A phenylalanine, set on a helix between two arginines, marks the binding site on this target, a bacterial FAS1-like dehydratase domain-containing protein. The binder is a nanobody. All structures here are computed, and each mutation is judged by how favorable its modelled interface looks, not by experiment.

Target: MPMNPAREGTWYAPVRFEVREEHVSRFARAVGDDGSFVPPTFVTAPEISAGLAQAVADAELGLDFARVVHSEQEYEWSRPVRVGDVLEVVSQVESIRTKGGHEFLTLRTEIRDADGDLVVVARSSLVVRGNT

Starting nanobody: QVQLVESGGGLVQPGGSLRLSCAASRSVISRQVVGWYRQAPGKERESVASHLFVNNTHYADSVKGRFTISRDNAKNTVYLQMNSLKPEDTAVYYCTTYDLQTFEESWGQGTQVTVSS

Predicted structure:
């Protein structure tokens, strides 16, 4: 079944995410980074814990995650993530599009620090493949 | 904890190709960083390749252009296509995962690749 276009624009509940050194160092190892700084792509961890997990759990959205292919990732940085940050992670179903028998989902994730200041806005573009 | 089982290793001549497979027992690898490490005799383990998502893939300089990492999330399987193999590629190859939700690392038992004439 296709995704429900009425879910476009939906905001999911905020998720708290603490940036811990041991998790960052394991991530750096996994991606082959030397670990001098928090790798910018570590932001994928709070994205997965919030918007993606919430979208997968949203029965009204109807996301068939088994057929998802990630197609694009964008970041608009206000500042780097630092070890010790306590982040508020808030995600939105930004768009749902259908083209050529495939469905396209964009999740927008706004990440703020404990003071409410913006750290980064991330966008994940996902393609849901049709049955073959 | 996720169990990872590598297969596809073996003996091959220089210039040959091998495809390594890594089956995950029950993990949803779609939410994991997946990768390959190798360890040659007498050397430290080194990262060979990692895959976070389509446009975030890393390769060691020594294998860039010859090796390709890929994954099939529906089958919980990670692949390493190794082309133009050299004797210097002889090593035990380990499949690895890092779970972006739990922050757990998992390692396979390894599979031997030997490149010799």
């Amino acid at each position: 079944m296709p995704m429900n276009p009425a879910r476009e624009g939906t905001w999911y509940a905020p998720v708290r995410f603490e940036v811990r050194e041991e998790h960052v160092s394991r991530f750096a190892r996994a991606v082959g980074d030397d670990g001098s700084f928090v790798p910018p792509t570590f932001v994928t961890a709070p994205e997965i814990s919030a918007g993606l997990a919430q979208a997968v759990a949203d029965a009204e959205l109807g996301l068939d995650f088994a057929r998802v292919v990630h197609s694009e990732q964008e970041y608009e940085w206000s500042r780097p993530v630092r070890v010790g940050d306590v982040l508020e992670v808030v995600s939105q179903v930004e768009s749902i599009r259908t083209k050529g028998g495939h469905e396209f989902l964009t999740l927008r994730t706004e990440i703020r620090d404990a003071d409410g200041d913006l750290v980064v806005v991330a966008r994940s573009s996902l393609v849901v493949r049709g049955n073959t | 904890q996720v169990q990872l089982v590598e297969s596809g290793g073996g003996l091959v001549q220089p210039g040959g190709s091998l495809r390594l497979s890594c089956a995950a027992s029950r993990s949803v690898i779609s939410r994991q960083v997946v990768g390959w490490y190798r360890q040659a005799p007498g050397k430290e383990r080194e990262s060979v390749a990692s895959h976070l998502f389509v446009n975030n893939t890393h390769y060691a300089d020594s294998v860039k252009g010859r090796f390709t990492i890929s994954r099939d999330n529906a089958k919980n399987t990670v692949y390493l296509q190794m082309n133009s193999l050299k004797p210097e590629d002889t090593a035990v190859y380990y499949c690895t995962t890092y779970d972006l939700q739990t922050f757990e690392e998992s390692w396979g038992q390894g599979t031997q690749v030997t490149v010799s004439s």

Numbering runs sequentially along each chain, without antibody conventions. Mutations are always in the binder, and each variant is compared with the parent sequence, the best design so far.

## Position 58

His58 in CDR2 only grazes the target's Val31 and Gly32. What happens on changing His58 to Trp?

Predicted binding is weaker. The larger ring rests against both residues, but the binder's Ser50 loses its hold on Val31, suggesting that the bulk displaces a neighbor.

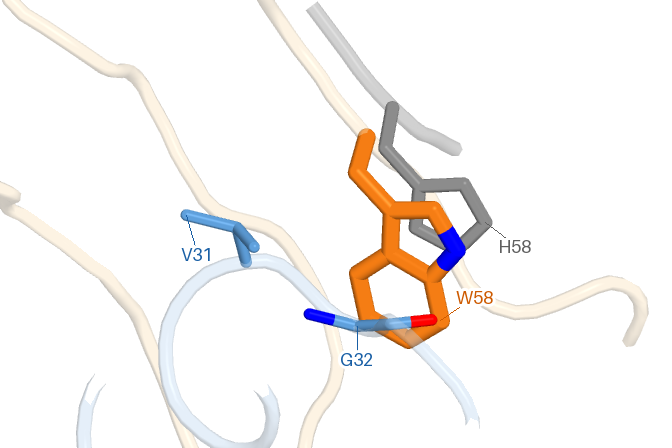
His58 to Trp beside Val31 and Gly32, with the old side chain gray, the new one orange and target residues blue. Each close-up shows one of several predicted models, with close polar atoms joined by dashes; the description keeps to bonds found in a majority of the models.

## Positions 100 and 105

In CDR3, Leu100 contacts the target's Phe27, Thr44, Ala45 and Ile48, while Glu105 touches Arg26 and forms a salt bridge with Arg29. How do Leu100 to Asn and Glu105 to His fare together?

They are predicted to destabilize the complex severely, and no reliable binding arrangement emerges. Losing hydrophobic packing, a charge pair or both could be responsible.

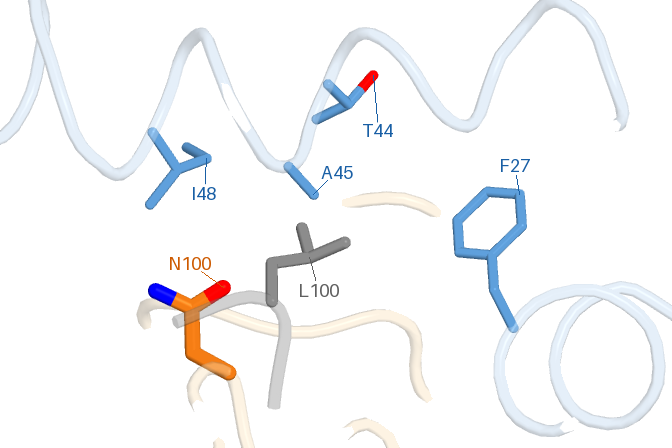
Leu100 to Asn, overlaid on the parent's pose, with target Phe27, Thr44, Ala45 and Ile48.

## Position 52

The binder's Leu52 in CDR2 lies against the target's Phe27, Thr41 and Thr44. What does Leu52 to Ile do?

The modelled interaction gets much weaker. Isoleucine keeps both threonines but trades Phe27 for Val31, and the binder's Phe53 leaves Thr44 and His70. Branching nearer the backbone may fit poorly among these particular loop neighbors.

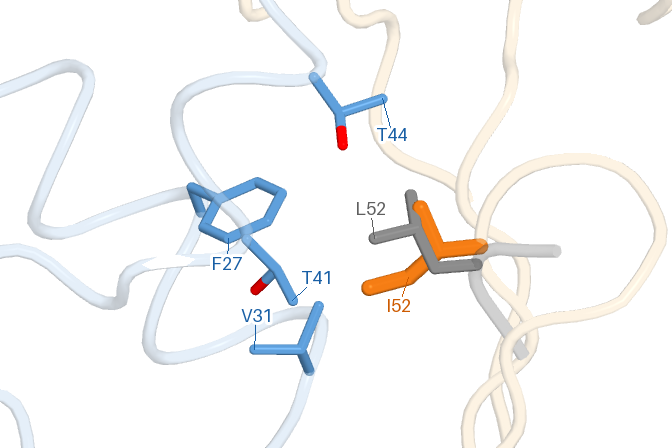
Leu52 to Ile with target Phe27, Val31, Thr41 and Thr44.

## Position 103

Phe103 in CDR3 meets the target's Phe17 and His23, and its backbone hydrogen-bonds to Arg26. What follows from Phe103 to Thr?

This variant is expected to be a far weaker binder, and the model cannot place it with confidence. Threonine is probably too small and polar to replace the ring.

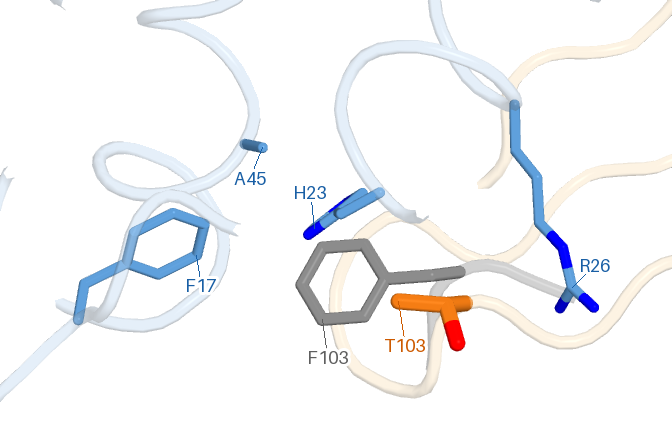
Phe103 to Thr with target Phe17, His23, Arg26 and Ala45.

## Position 98

Tyr98 in CDR3 sits against the target's Arg26, Phe27 and Ala30 and hydrogen-bonds to the backbone of His23. How does Tyr98 to Leu compare?

It is predicted to stabilize the complex, and it enters the parent sequence. Leucine gives up the hydrogen bond but keeps all three packing partners, while the binder's Phe53 gains Phe65 and Leu126. A compact hydrophobic side chain may settle more easily against this helix.

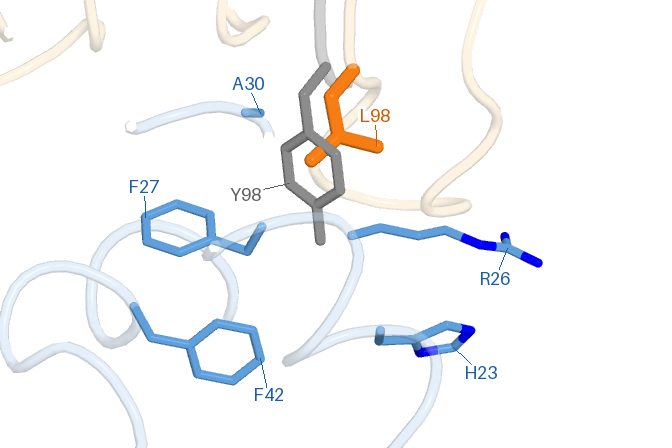
Tyr98 to Leu with target His23, Arg26, Phe27 and Ala30.

## Positions 53 and 58

Phe53 in CDR2 now touches the target's Leu52, Phe65, His70 and Leu126, and His58 rests on Val31 and Gly32. What comes of Phe53 to Ser with His58 to Lys?

Predicted binding is essentially unchanged, so the parent sequence stays. Ser53 only skims the target's Ser71, Glu72 and Gln73, but Lys58 and the binder's Asn55 hydrogen-bond to the backbones of Gly32 and Gln73, respectively. These bonds may offset the lost ring.

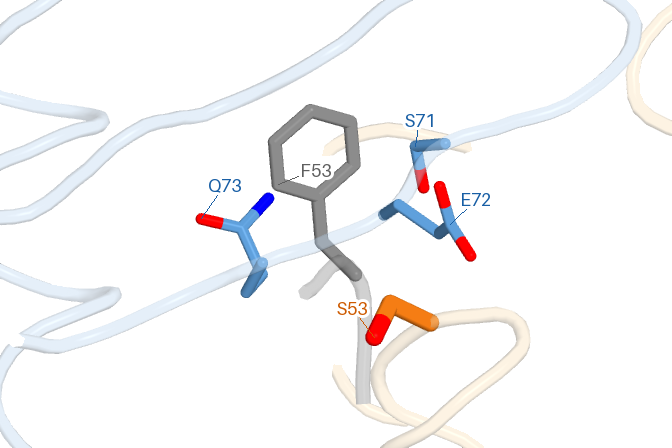
Phe53 to Ser near target Ser71, Glu72 and Gln73, with the old binder overlaid on the new pose.

## Positions 53 and 100

Phe53 has those same partners, and Leu100 lies among the target's Phe27, Thr44, Ala45 and Ile48. What about Phe53 to Tyr with Leu100 to Phe?

The modelled interaction gets weaker. Phe100 reaches no new partners, Tyr53 contacts just His70 and Gln73, and the binder's Val54 loses its backbone hydrogen bond to His70. Either enlargement might have shifted CDR2.

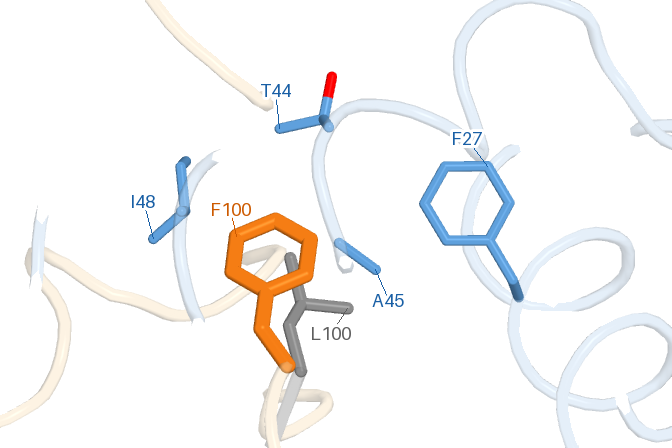
Leu100 to Phe with target Phe27, Thr44, Ala45 and Ile48.

## Position 30

Ser30 in CDR1 brushes the target's Phe65. What is the effect of Ser30 to Gly?

Predicted binding holds about level, and the mutation is not kept. Glycine is just as marginal a contact, so the serine side chain probably contributes little.

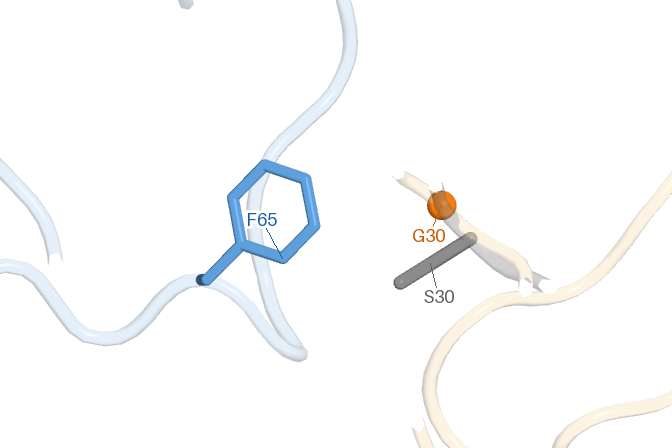
Ser30 to Gly near target Phe65.

## Positions 98 and 103

Leu98 contacts the target's Arg26, Phe27 and Ala30, while Phe103 now covers Phe17, His23, Phe42 and Ala45. How does the complex respond to Leu98 to Phe with Phe103 to Glu?

Predicted binding is much weaker. Phe98 keeps the same partners. Glu103 forms salt bridges with Arg20 and Arg26 but loses Phe17, Phe42 and Ala45. Exposed charge pairs may be poor compensation for hydrophobic packing, though the ring at 98 could also contribute.

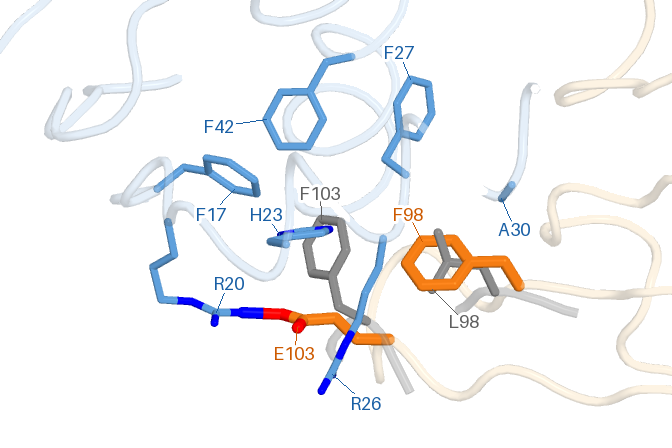
Phe103 to Glu and Leu98 to Phe with target Phe17, Arg20, His23, Arg26, Phe27 and Phe42.

## Positions 98 and 103 again

In the parent sequence, Leu98 still lies on the target's Phe27 helix and Phe103 between Phe17 and Phe42. What results from Leu98 to Ser with Phe103 to Gln?

The pair is predicted to destabilize the complex greatly, leaving no trustworthy pose. Both replacements are polar, which probably suits these nonpolar surfaces badly, but their effects cannot be separated.

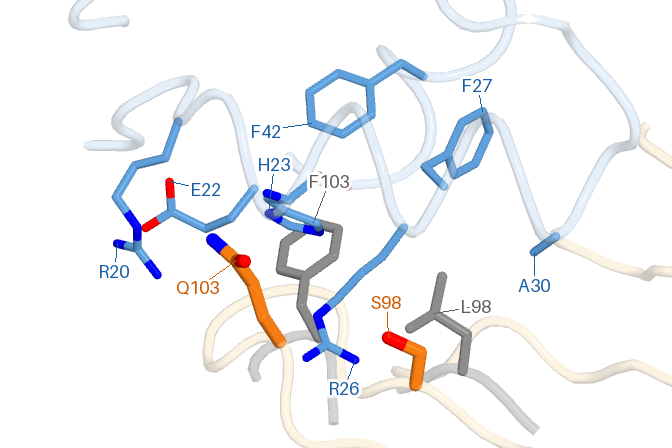
Phe103 to Gln and Leu98 to Ser with target His23, Arg26, Phe27, Ala30 and Phe42.

## Positions 52 and 54

The binder's Leu52 touches the target's Phe27, Thr41 and Thr44. Val54 touches Thr44, His70 and Gln73, with a backbone hydrogen bond to His70. Where do Leu52 to Ile and Val54 to Leu lead?

The variant is expected to be a stronger binder, and both mutations join the parent sequence. Ile52 keeps Phe27 and both threonines this time and adds Val31. Leu54 holds on to His70, and the binder's Asn55 gains hydrogen bonds to Thr44 and Tyr75. Ile52 fared badly earlier alongside Val54 and Tyr98, so its fit seems to depend on its surroundings, and neither mutation can take sole credit.

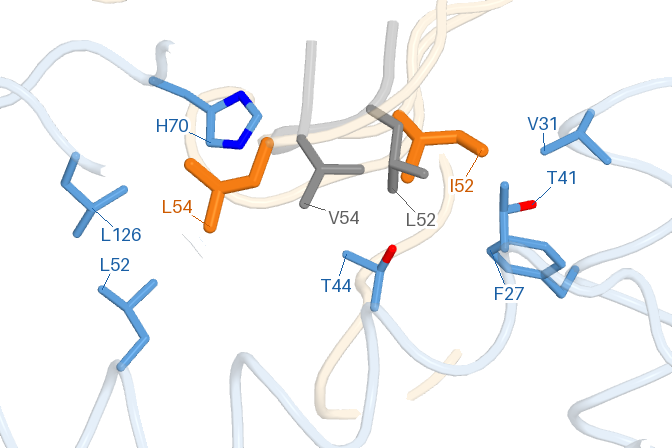
Val54 to Leu and Leu52 to Ile with target Phe27, Val31, Thr41, Thr44 and His70.

## Position 103 again

Phe103 remains against the target's Phe17, His23, Phe42 and Ala45. What does Phe103 to His bring?

The modelled interaction gets far weaker. Histidine touches and hydrogen-bonds to His23 and keeps the backbone bond to Arg26, but loses Phe17, Phe42 and Ala45. A ring alone seems insufficient when it is smaller and polar.

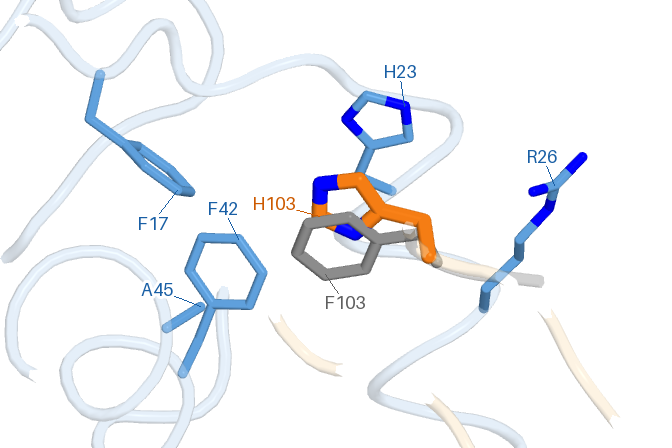
Phe103 to His with target Phe17, His23, Arg26, Phe42 and Ala45.

## Position 50

Ser50 in CDR2 touches the target's Val31 and hydrogen-bonds to its backbone. How does Ser50 to Arg turn out?

Predicted binding is weaker. Arginine keeps both contacts, and the binder's Ile29 gains some packing, but framework Tyr37 loses its contact and hydrogen bond with the target's Arg29. The long side chain may tilt the nanobody.

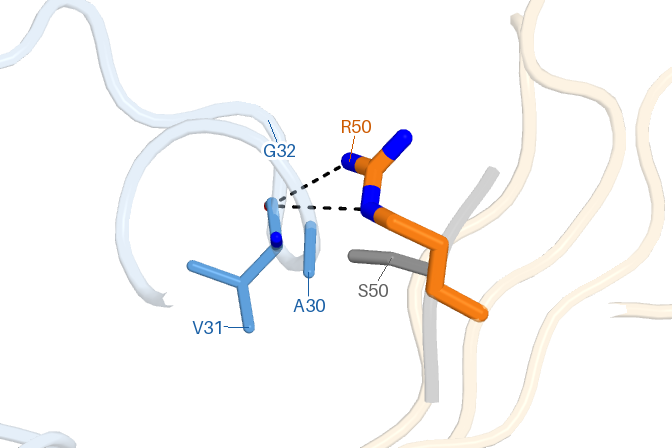
Ser50 to Arg with target Ala30, Val31 and Gly32.

## Position 33

Val33 in CDR1 rests on the target's Phe27 and Ala30. What is the result of Val33 to Thr?

The modelled interaction scarcely changes, and valine stays. Threonine only grazes Ala30 and Val31, while the binder's Leu54 gains Phe65 and a backbone hydrogen bond to Ser71, perhaps balancing the loss.

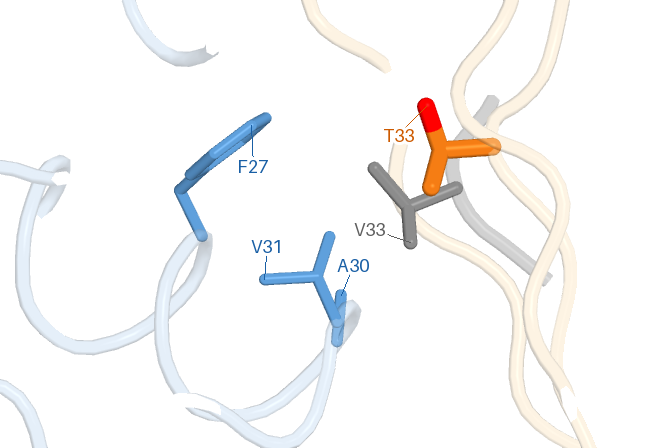
Val33 to Thr with target Phe27, Ala30 and Val31.

## Positions 31 and 58

Arg31 in CDR1 leans on the target's Phe65, and His58 is just within reach of Val31. What happens with Arg31 to Tyr and His58 to Lys?

Predicted binding is about the same, and neither mutation is carried forward. Tyr31 contacts the target's Ile48 and Leu52 instead, apparently an even exchange, while Lys58 stays at the fringe.

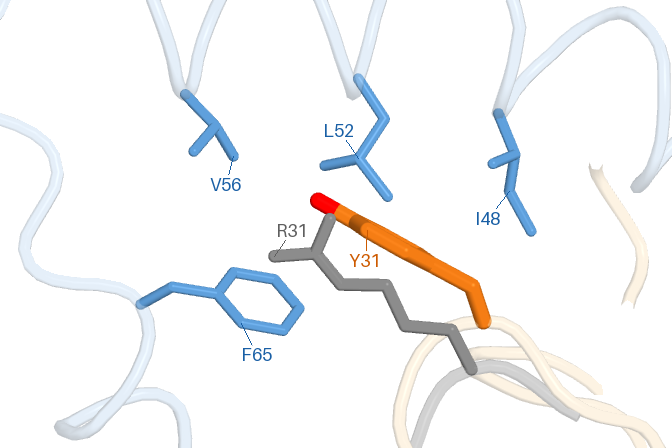
Arg31 to Tyr with target Ile48, Leu52, Val56 and Phe65.

## What this target wants

The best design carries Leu52 to Ile, Val54 to Leu and Tyr98 to Leu. Its complex is modelled with confidence, and its predicted binding is stronger than that of the starting nanobody.

Final nanobody: QVQLVESGGGLVQPGGSLRLSCAASRSVISRQVVGWYRQAPGKERESVASHIFLNNTHYADSVKGRFTISRDNAKNTVYLQMNSLKPEDTAVYYCTTLDLQTFEESWGQGTQVTVSS

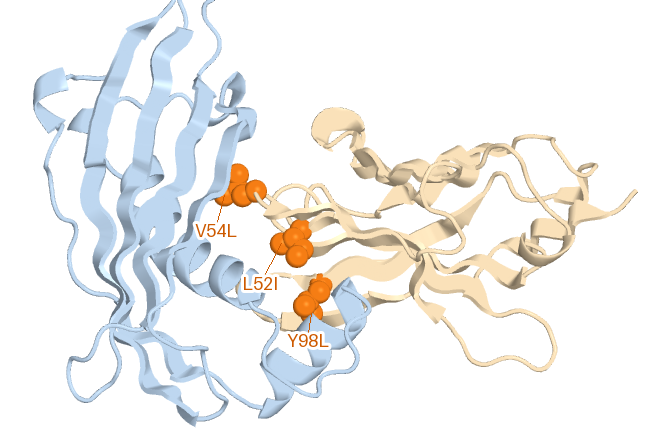
The final complex, with the target pale blue, the binder pale orange and side chains that differ from the start as orange spheres.

The predictions favor medium-sized aliphatic side chains around the target's Phe27: leucine at binder positions 98 and 100, and isoleucine at 52 in the company of Leu54. They also favor phenylalanine at 103, against the target's Phe17, His23, Phe42 and Ala45. Every variant with a polar replacement there is predicted to bind far more weakly.

Polar contacts surround this core. The binder's Tyr37 and Glu105 engage Arg29, a small Ser50 bonds to the Val31 backbone, and Asn55 reaches Thr44 and Tyr75, although none of these interactions was tested in isolation. Binder positions 30, 31, 33 and 53 appear more tolerant, some only as part of paired changes.

The models argue against bulk at 50 or 58, against giving up the hydrophobic CDR3 side chains for polar ones, and against judging position 52 apart from its neighbors.